Designing a minibinder against an Enterobacterales protein phosphatase

The target was serine/threonine-specific protein phosphatase 1 from Enterobacterales, a member of an enzyme class that removes phosphate groups from proteins.

Target sequence, possibly one domain of the protein: MDKPIPMTPIIYQRIDGAEYRHIYVVGDLHGCLSMLEEQLARVRFDAASDLLLSVGDLADRGPDCIGCLALIDEPWFICARGNHEQMAIDALNETNIERWLRNGGEWFYALEGEREVEARRLIHKTNQLPHVIEISTSQGIVVVAHADYTSDHYEFGKPLDGYQVIWNRDRVNNALAGRYQEISGAKAFYFGHTPVEHPQVFANQHYIDTGAVFGGYLTLQQIQ

The site combined a polar, arginine-rich region (Arg61, Arg99, Arg102, Asn103 and Arg169) with loops bearing Pro195, Val196, Glu197 and Phe214.

Starting sequence of the 64-residue binder: MFDFDVDEDKIARLANKGNFRELLEYLAEHNPELRKEYEKVKDWPETKLFFFFVRLIGDEFIDF

A model of the two together, with the target as the first chain:
Amino acid sequence: MDKPIPMTPIIYQRIDGAEYRHIYVVGDLHGCLSMLEEQLARVRFDAASDLLLSVGDLADRGPDCIGCLALIDEPWFICARGNHEQMAIDALNETNIERWLRNGGEWFYALEGEREVEARRLIHKTNQLPHVIEISTSQGIVVVAHADYTSDHYEFGKPLDGYQVIWNRDRVNNALAGRYQEISGAKAFYFGHTPVEHPQVFANQHYIDTGAVFGGYLTLQQIQ
Amino acid sequence: MFDFDVDEDKIARLANKGNFRELLEYLAEHNPELRKEYEKVKDWPETKLFFFFVRLIGDEFIDF
Repeated sequence: MDKPIPMTPIIYQRIDGAEYRHIYVVGDLHGCLSMLEEQLARVRFDAASDLLLSVGDLADRGPDCIGCLALIDEPWFICARGNHEQMAIDALNETNIERWLRNGGEWFYALEGEREVEARRLIHKTNQLPHVIEISTSQGIVVVAHADYTSDHYEFGKPLDGYQVIWNRDRVNNALAGRYQEISGAKAFYFGHTPVEHPQVFANQHYIDTGAVFGGYLTLQQIQ
Repeated sequence: MFDFDVDEDKIARLANKGNFRELLEYLAEHNPELRKEYEKVKDWPETKLFFFFVRLIGDEFIDF
């Protein structure tokens, strides 16, 4: 009955960090817009000269899902696709709606009128989000993805399974058990997806989902 | 890993609302091995219980 699911092609985006003064990366938002605003104020973020990168998971569970999704309209915000973006995209295409509802998607189905229209527009736009962001910085090449870069050698444009890039927990679980290694080809990698109590660094992989929506805090780190 | 016979929709609702104490109490009523582990941490604040849930149970019931 079931056919093998073909490997999902991934989207890479390359950014020249020299175009920006400061560059920051932020962990999973899950609707926590006010916490993001607090962090941006703390660093005196300047939307005209600075760049904010996000590991994805903009919506679901938190108080301002539309507000966080709307960040993708801002020229100072560049976001990797997370598994919650993909679940929403799939649900709007009438695939796996139950999975999204089970994972915090109910807020969407409670919307009416102009807010529903705006949310649909924003979710459709997230289908343009890259799975992998490469940014050249003054310190070297930095890579951002939602969950993992599922290879031990980075190369821009390398084919990977997009599902694994946004869902995989094998690398971080191995790392938490003491088994990790460098991913060659870039200076640093930033991932979210798997909540950790405080930011973790294993070789050149940084895990920065610190559980903002569930009573933790929102991690914002400067990379330039 | 834990084997549960539980109402999965209830678990998803509790987890998505951040009610991890109630969630863990419910799971512990249905699994003696989890009950033993949960007894060690039951006095932790809700936030730490979230990370306990993530580490021991992972995405068995919900995806983060």

The binder's fourth helix lay against those loops, while its first helix and C-terminal tail reached the arginines. All structures and outcomes were computed, with each substitution's effect deduced from a model's rating of the interface rather than measured. Each mutant was made from, and compared with, the best design so far, called the current lead.

1. F64N was predicted to diminish binding. The binder's terminal Phe64 had packed against target Pro195 and Phe214, its backbone hydrogen-bonding to Asn83 and His193. Asn64 made only a backbone hydrogen bond to Asn103, and the neighboring tail contacts rearranged. A small polar amide was probably a poor replacement for a ring on that nonpolar surface. The starting design remained the current lead.

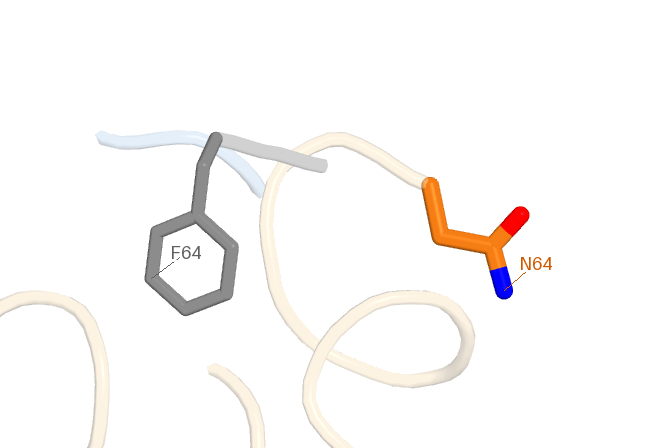
F64N, with the old binder laid onto the new pose, the old side chain in gray and the new in orange; target residues, blue in the close-ups, are too distant to appear here. Only one of the repeated predictions is pictured each time, with dashes for its possible hydrogen bonds; the text goes by what most predictions agree on, which may be fewer bonds.

2. F51I+V54I was expected to hurt and was dropped. In the fourth helix, Phe51 had spanned target Pro195, Val196 and Glu197, but Ile51 no longer reached Pro195. Ile54 touched that proline as valine had, while binder Thr47 lost its hydrogen bond to the target's Gly215 backbone. Losing the broad ring was a plausible cause, though the substitutions were not tested separately.

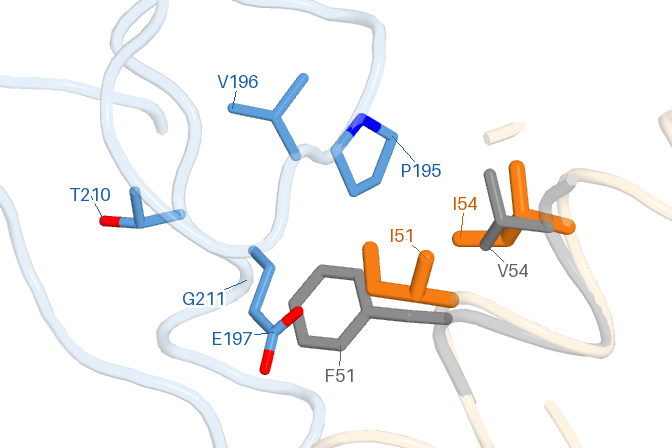
F51I+V54I with target Pro195, Val196 and Glu197.

3. With A15Y, predicted affinity rose. Ala15, in the first helix, had only grazed target Phe214, whereas tyrosine rested against both Phe214 and Arg61. An aromatic ring can pair well with another ring or with arginine's flat, charged end, so it probably filled useful space between them. In the tail, binder Asp63 traded its salt bridge with Arg99 for one with Arg169. This mutant became the current lead.

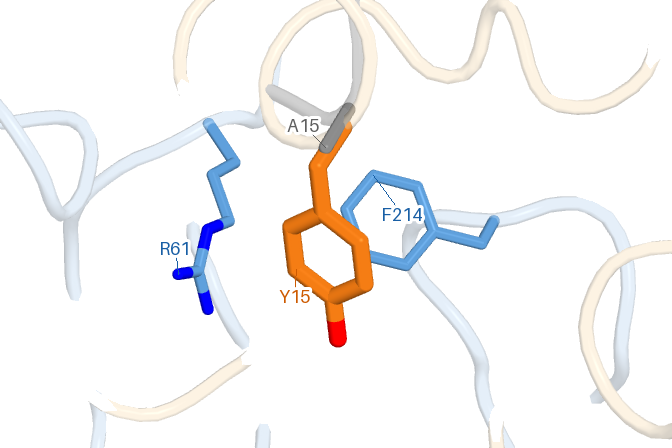
A15Y with target Arg61 and Phe214.

4. P32E was predicted to be harmless but brought no gain. Neither proline nor glutamate at this third-helix position made steady contact with the target, which probably explained the indifference. Binder Phe64 lost a backbone hydrogen bond to Asn103 at no evident cost. The current lead was retained.

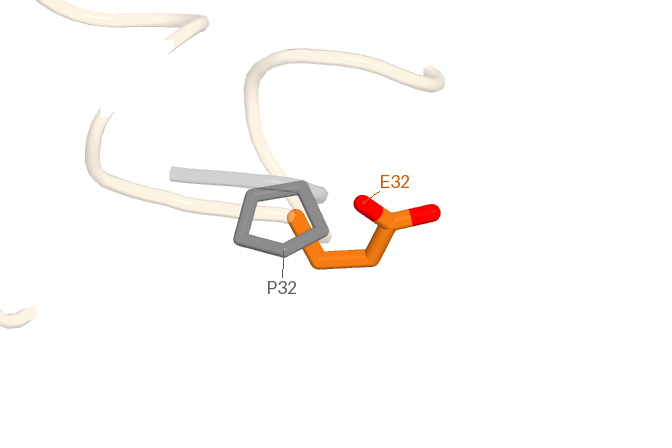
P32E, with no target residue near enough to draw.

5. The predicted effect of D9E+D63S was negative. In the first helix, Glu9 preserved aspartate's salt bridge to target Arg102 but came close to the similarly charged Glu98. In the tail, Asp63 had touched Trp167 and paired with Arg169, whereas Ser63 merely brushed Arg99, and neighboring tail contacts disappeared. Repulsion at one position or lost attraction at the other could have been responsible. Neither substitution was kept.

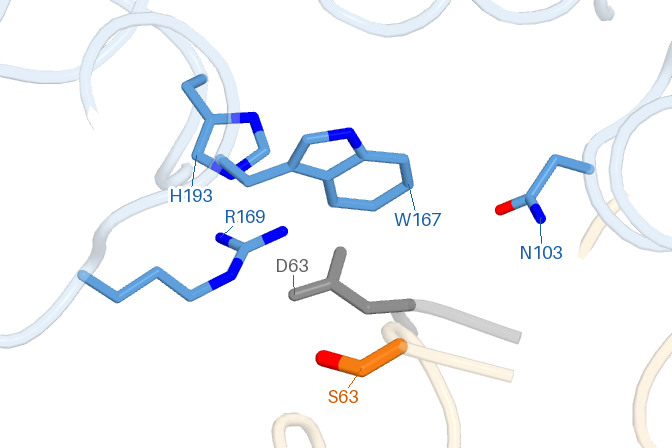
D63S with target Asn103, Trp167, Arg169 and His193.

6. D59K left predicted affinity about the same. Asp59, in the binder's tail, had formed a salt bridge with target Arg169 and a hydrogen bond with Asn173; lysine made only glancing contact with Asn173. That even a charge reversal was tolerated suggested that these interactions added little, perhaps because water competed for them. The current lead stood.

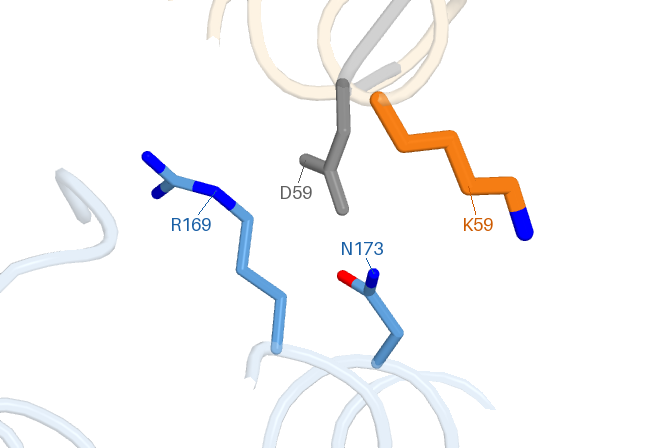
D59K with target Arg169 and Asn173.

7. D59N was expected neither to help nor to hurt. The neutral amide kept the hydrogen bond to target Asn173 but gave up the salt bridge to Arg169. Meanwhile, binder Asp63 left Arg169 and Trp167 to pair with Arg99. Together with the lysine result, this implied that position 59 did not need a negative charge. The substitution was not adopted.

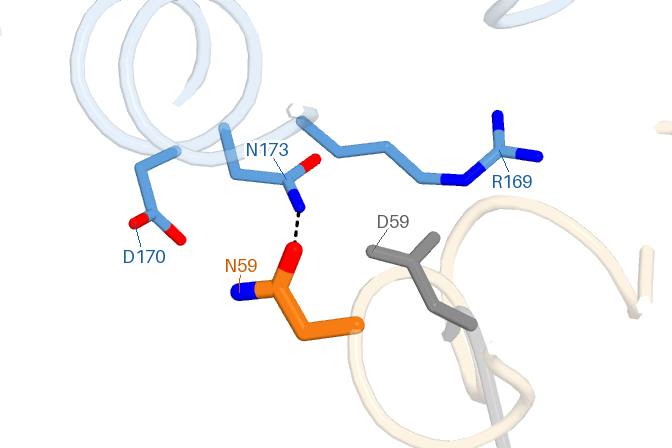
D59N with target Arg169, Asp170 and Asn173.

8. N19D+F64Y was predicted to boost binding and became the current lead. Loop position 19 had no steady target contact before or after. Phe64, which by now lay against target Arg102 and Asn103 with backbone hydrogen bonds to Arg99 and Asn103, gave way to a tyrosine that lightly touched Arg61, Asn83, His84, Asn103 and Arg169. Binder Thr47 gained a hydrogen bond to the Phe214 backbone. A hydroxyl-bearing ring might have suited these polar surroundings, or Asp19 the site's positive charge, but the contacts did not clearly explain the gain or credit either substitution.

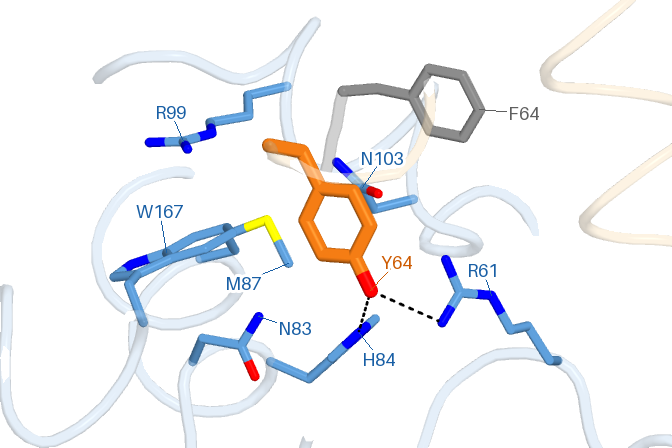
F64Y with target Arg61, Asn83, His84, Arg99 and Asn103.

9. Predicted affinity fell sharply with F51Y+R55V, and the pair was discarded. Tyr51 kept target Val196 and Glu197 and hydrogen-bonded to the Thr210 backbone, but lost phenylalanine's contact with Pro195. One helical turn along, Arg55 had leaned on Leu176 and hydrogen-bonded to the Pro195 backbone; the short valine did neither. Thr47 also lost its bond to Phe214. Both substitutions loosened the hold on Pro195, which the new hydrogen bond apparently could not offset.

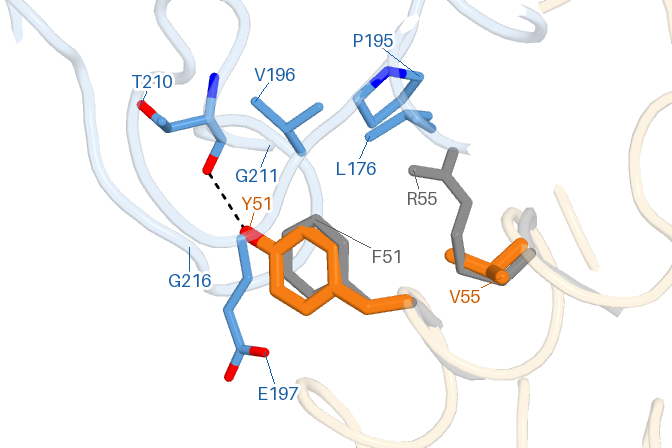
F51Y+R55V with target Leu176, Pro195, Val196, Glu197 and Thr210.

10. F51P was predicted to be very harmful and was set aside. Phe51 had covered target Pro195, Val196 and Glu197, but the mutant could not be placed reliably enough to describe new contacts. Proline lacks the backbone hydrogen that a helix needs, so it may have distorted the fourth helix as well as removing the aromatic ring.

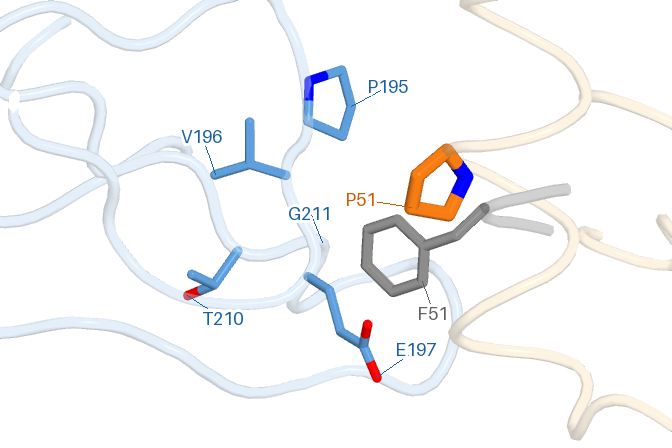
F51P with target Pro195, Val196 and Glu197.

11. E8K+F20Y was expected to hurt considerably. Glu8, in the first helix, had formed a salt bridge with target Arg102, while Lys8 found no steady partner. Phe20, in the second helix, had packed against target Phe214, which Tyr20 only skimmed, and Thr47 lost its bond to that residue's backbone. The added hydroxyl may have disturbed nonpolar packing, or lysine may have been repelled by the arginines. The current lead was unchanged.

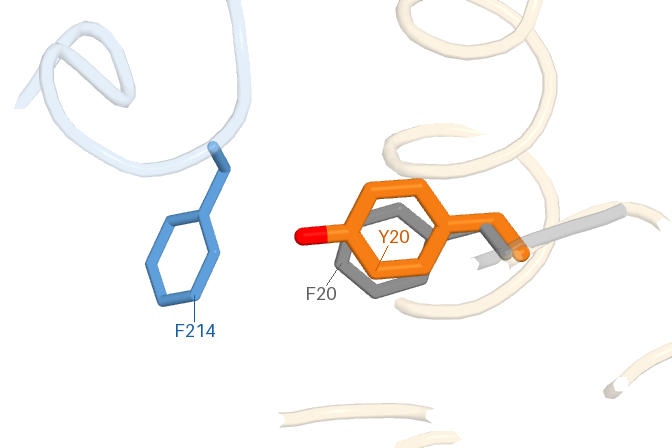
F20Y with target Phe214.

12. For F50W, the predicted effect was neutral. The larger ring in the fourth helix kept phenylalanine's contacts with target Pro195 and Phe214 and also reached Gly211. Binder Tyr64 gained backbone hydrogen bonds to Asn103 and Arg169, but Val54 came away from Pro195. There seemed to be room for a bigger aromatic, without net benefit, and Phe50 stayed.

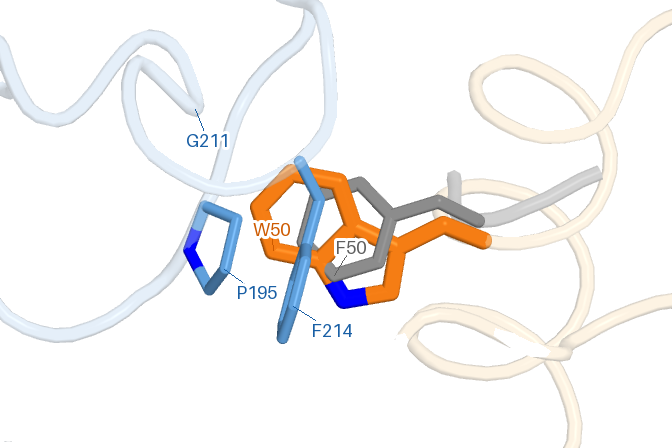
F50W with target Pro195, Gly211 and Phe214.

13. R55Y was predicted to be harmful and was not carried forward. Tyrosine only brushed target Leu176 and Pro195 through Glu197, losing arginine's packing on Leu176 and its hydrogen bond to the Pro195 backbone. The bond from binder Thr47 to Phe214 went too. Like the earlier valine, a rigid ring probably could not reproduce the reach of a long, flexible hydrogen-bond donor.

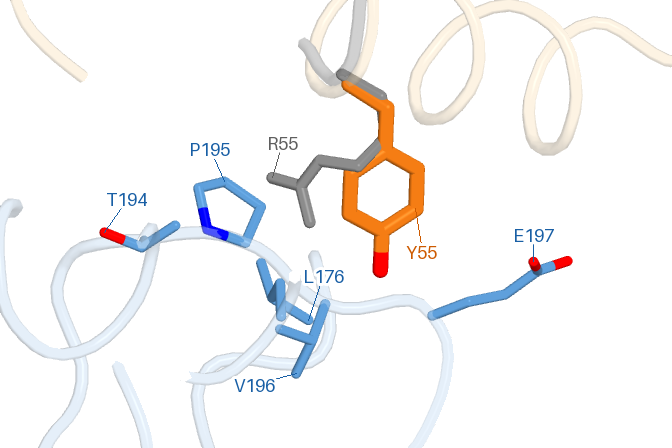
R55Y with target Leu176, Pro195, Val196 and Glu197.

14. Predicted affinity held steady with E8F, so the current lead remained. Phenylalanine abolished Glu8's salt bridge with target Arg102 and made no lasting contact of its own. That bridge therefore seemed dispensable. Its loss alone was unlikely to explain the result for E8K+F20Y, leaving Tyr20 or lysine's positive charge as the likelier causes.

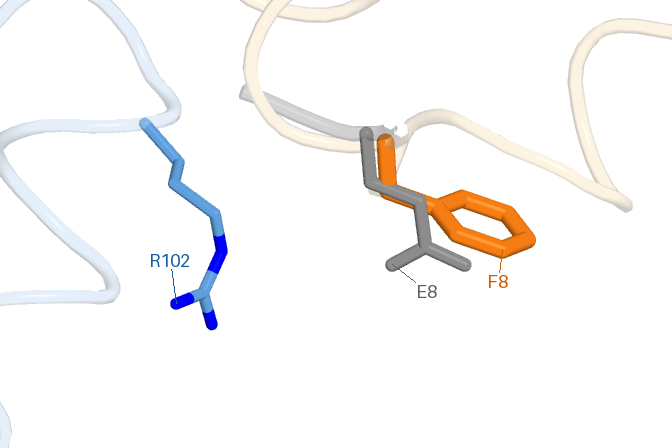
E8F with target Arg102.

15. F51H+D59S was predicted to diminish binding greatly and was dropped. His51 retained only target Glu197, losing Pro195 and Val196, and binder Thr47 again lost its bond to Phe214. Asp59 had only a faint contact with Asn173 in this lead, and serine had no steady one. Since position 59 had tolerated other changes, the smaller, more polar ring at 51 was the likelier cause, although it was not tested alone.

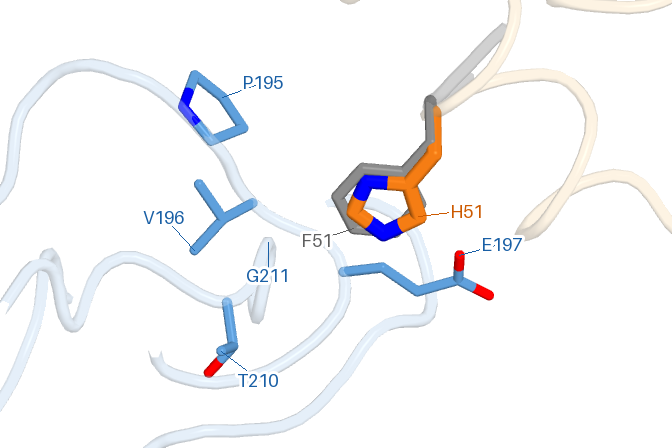
F51H with target Pro195, Val196 and Glu197.

16. F53Y was expected to help and became the current lead. Although position 53 lay in the fourth helix, neither ring made steady contact with the target. The only new interaction was a hydrogen bond from the binder's Tyr64 backbone to target Arg169, which had also appeared with the neutral F50W. The contacts thus left the gain unexplained; an effect on the binder's own structure was one possibility.

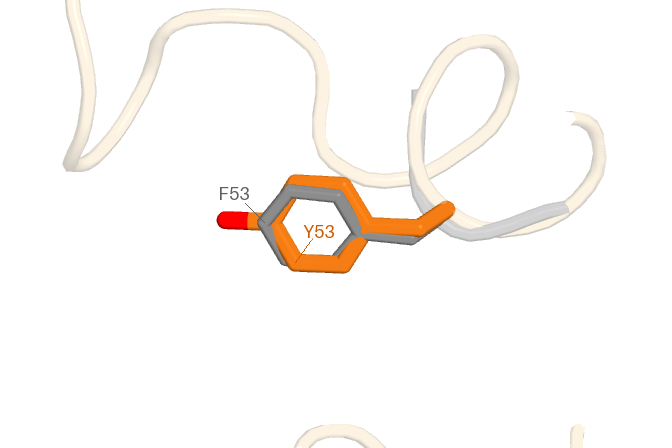
F53Y, with no target residue near enough to draw.

17. The predicted effect of A12L was strongly negative, and alanine was kept. Ala12, in the first helix, had only just reached target Arg102, whereas leucine packed against it. No loss of contacts accounted for the drop. The bulkier side chain may have crowded the arginine or the helix's approach to it, a reminder that more contact need not mean a better fit.

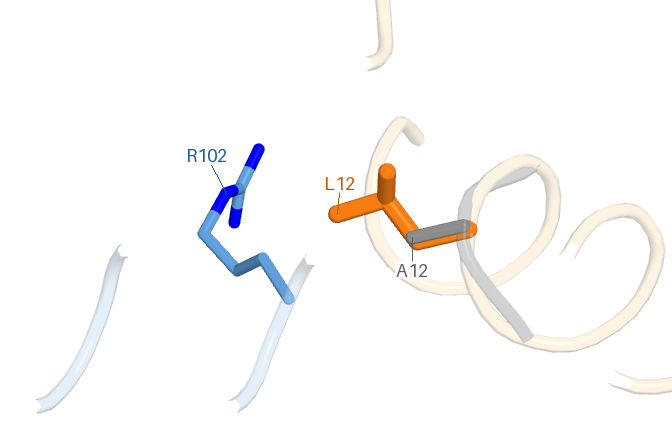
A12L with target Arg102.

The best design overall was mutant 16, which carried A15Y+N19D+F53Y+F64Y. It was predicted to bind far better than the starting design, and its interface was modelled with confidence.

Final sequence: MFDFDVDEDKIARLYNKGDFRELLEYLAEHNPELRKEYEKVKDWPETKLFFFYVRLIGDEFIDY

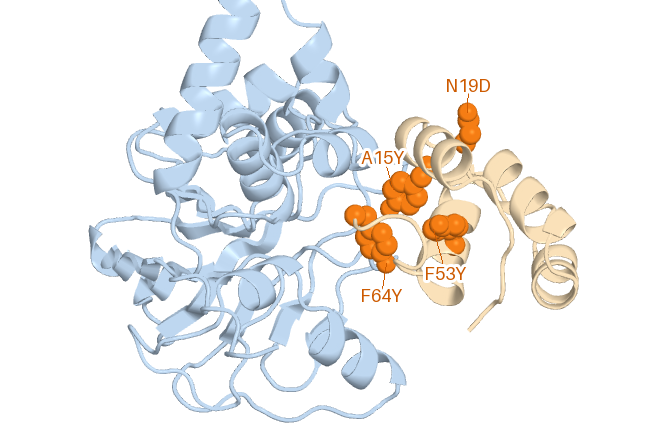
The final complex, with the target in pale blue, the binder in pale orange and side chains that differ from the start as orange spheres.

For this target, the predictions favored nonpolar cover over Pro195 and Phe214, supplied by binder Tyr15, Phe20, Phe50, Phe51 and Val54, with Thr47 hydrogen-bonding to the adjacent target backbone. Tyrosine at 15, bridging Arg61 and Phe214, was the clearest gain from a direct contact. Position 50 accepted either phenylalanine or tryptophan, but every mutant that replaced Phe51 fared worse, though most also carried another substitution. Arginine was preferred at 55, even though it showed no steady contact in the final model.

On the arginine-rich side, the predictions favored a small residue at 12 and, less certainly, aspartate at 63 and an aromatic at 64. In the final model, binder Asn16 hydrogen-bonded to Arg61 and the Arg102 backbone, Asp9 paired with Arg102, Asp63 paired with Arg99, and Tyr64 lay on Arg169 and Pro195. The salt bridges from Glu8 and Asp59 appeared optional, while Tyr53 was favored without a direct contact and Asp19 was never tested alone. The changes to avoid were bulk at 12, proline in the contacting helix, asparagine at 64, the combination of Lys8 with Tyr20, and substitutions at 51 or 55 that pulled away from the target's Pro195.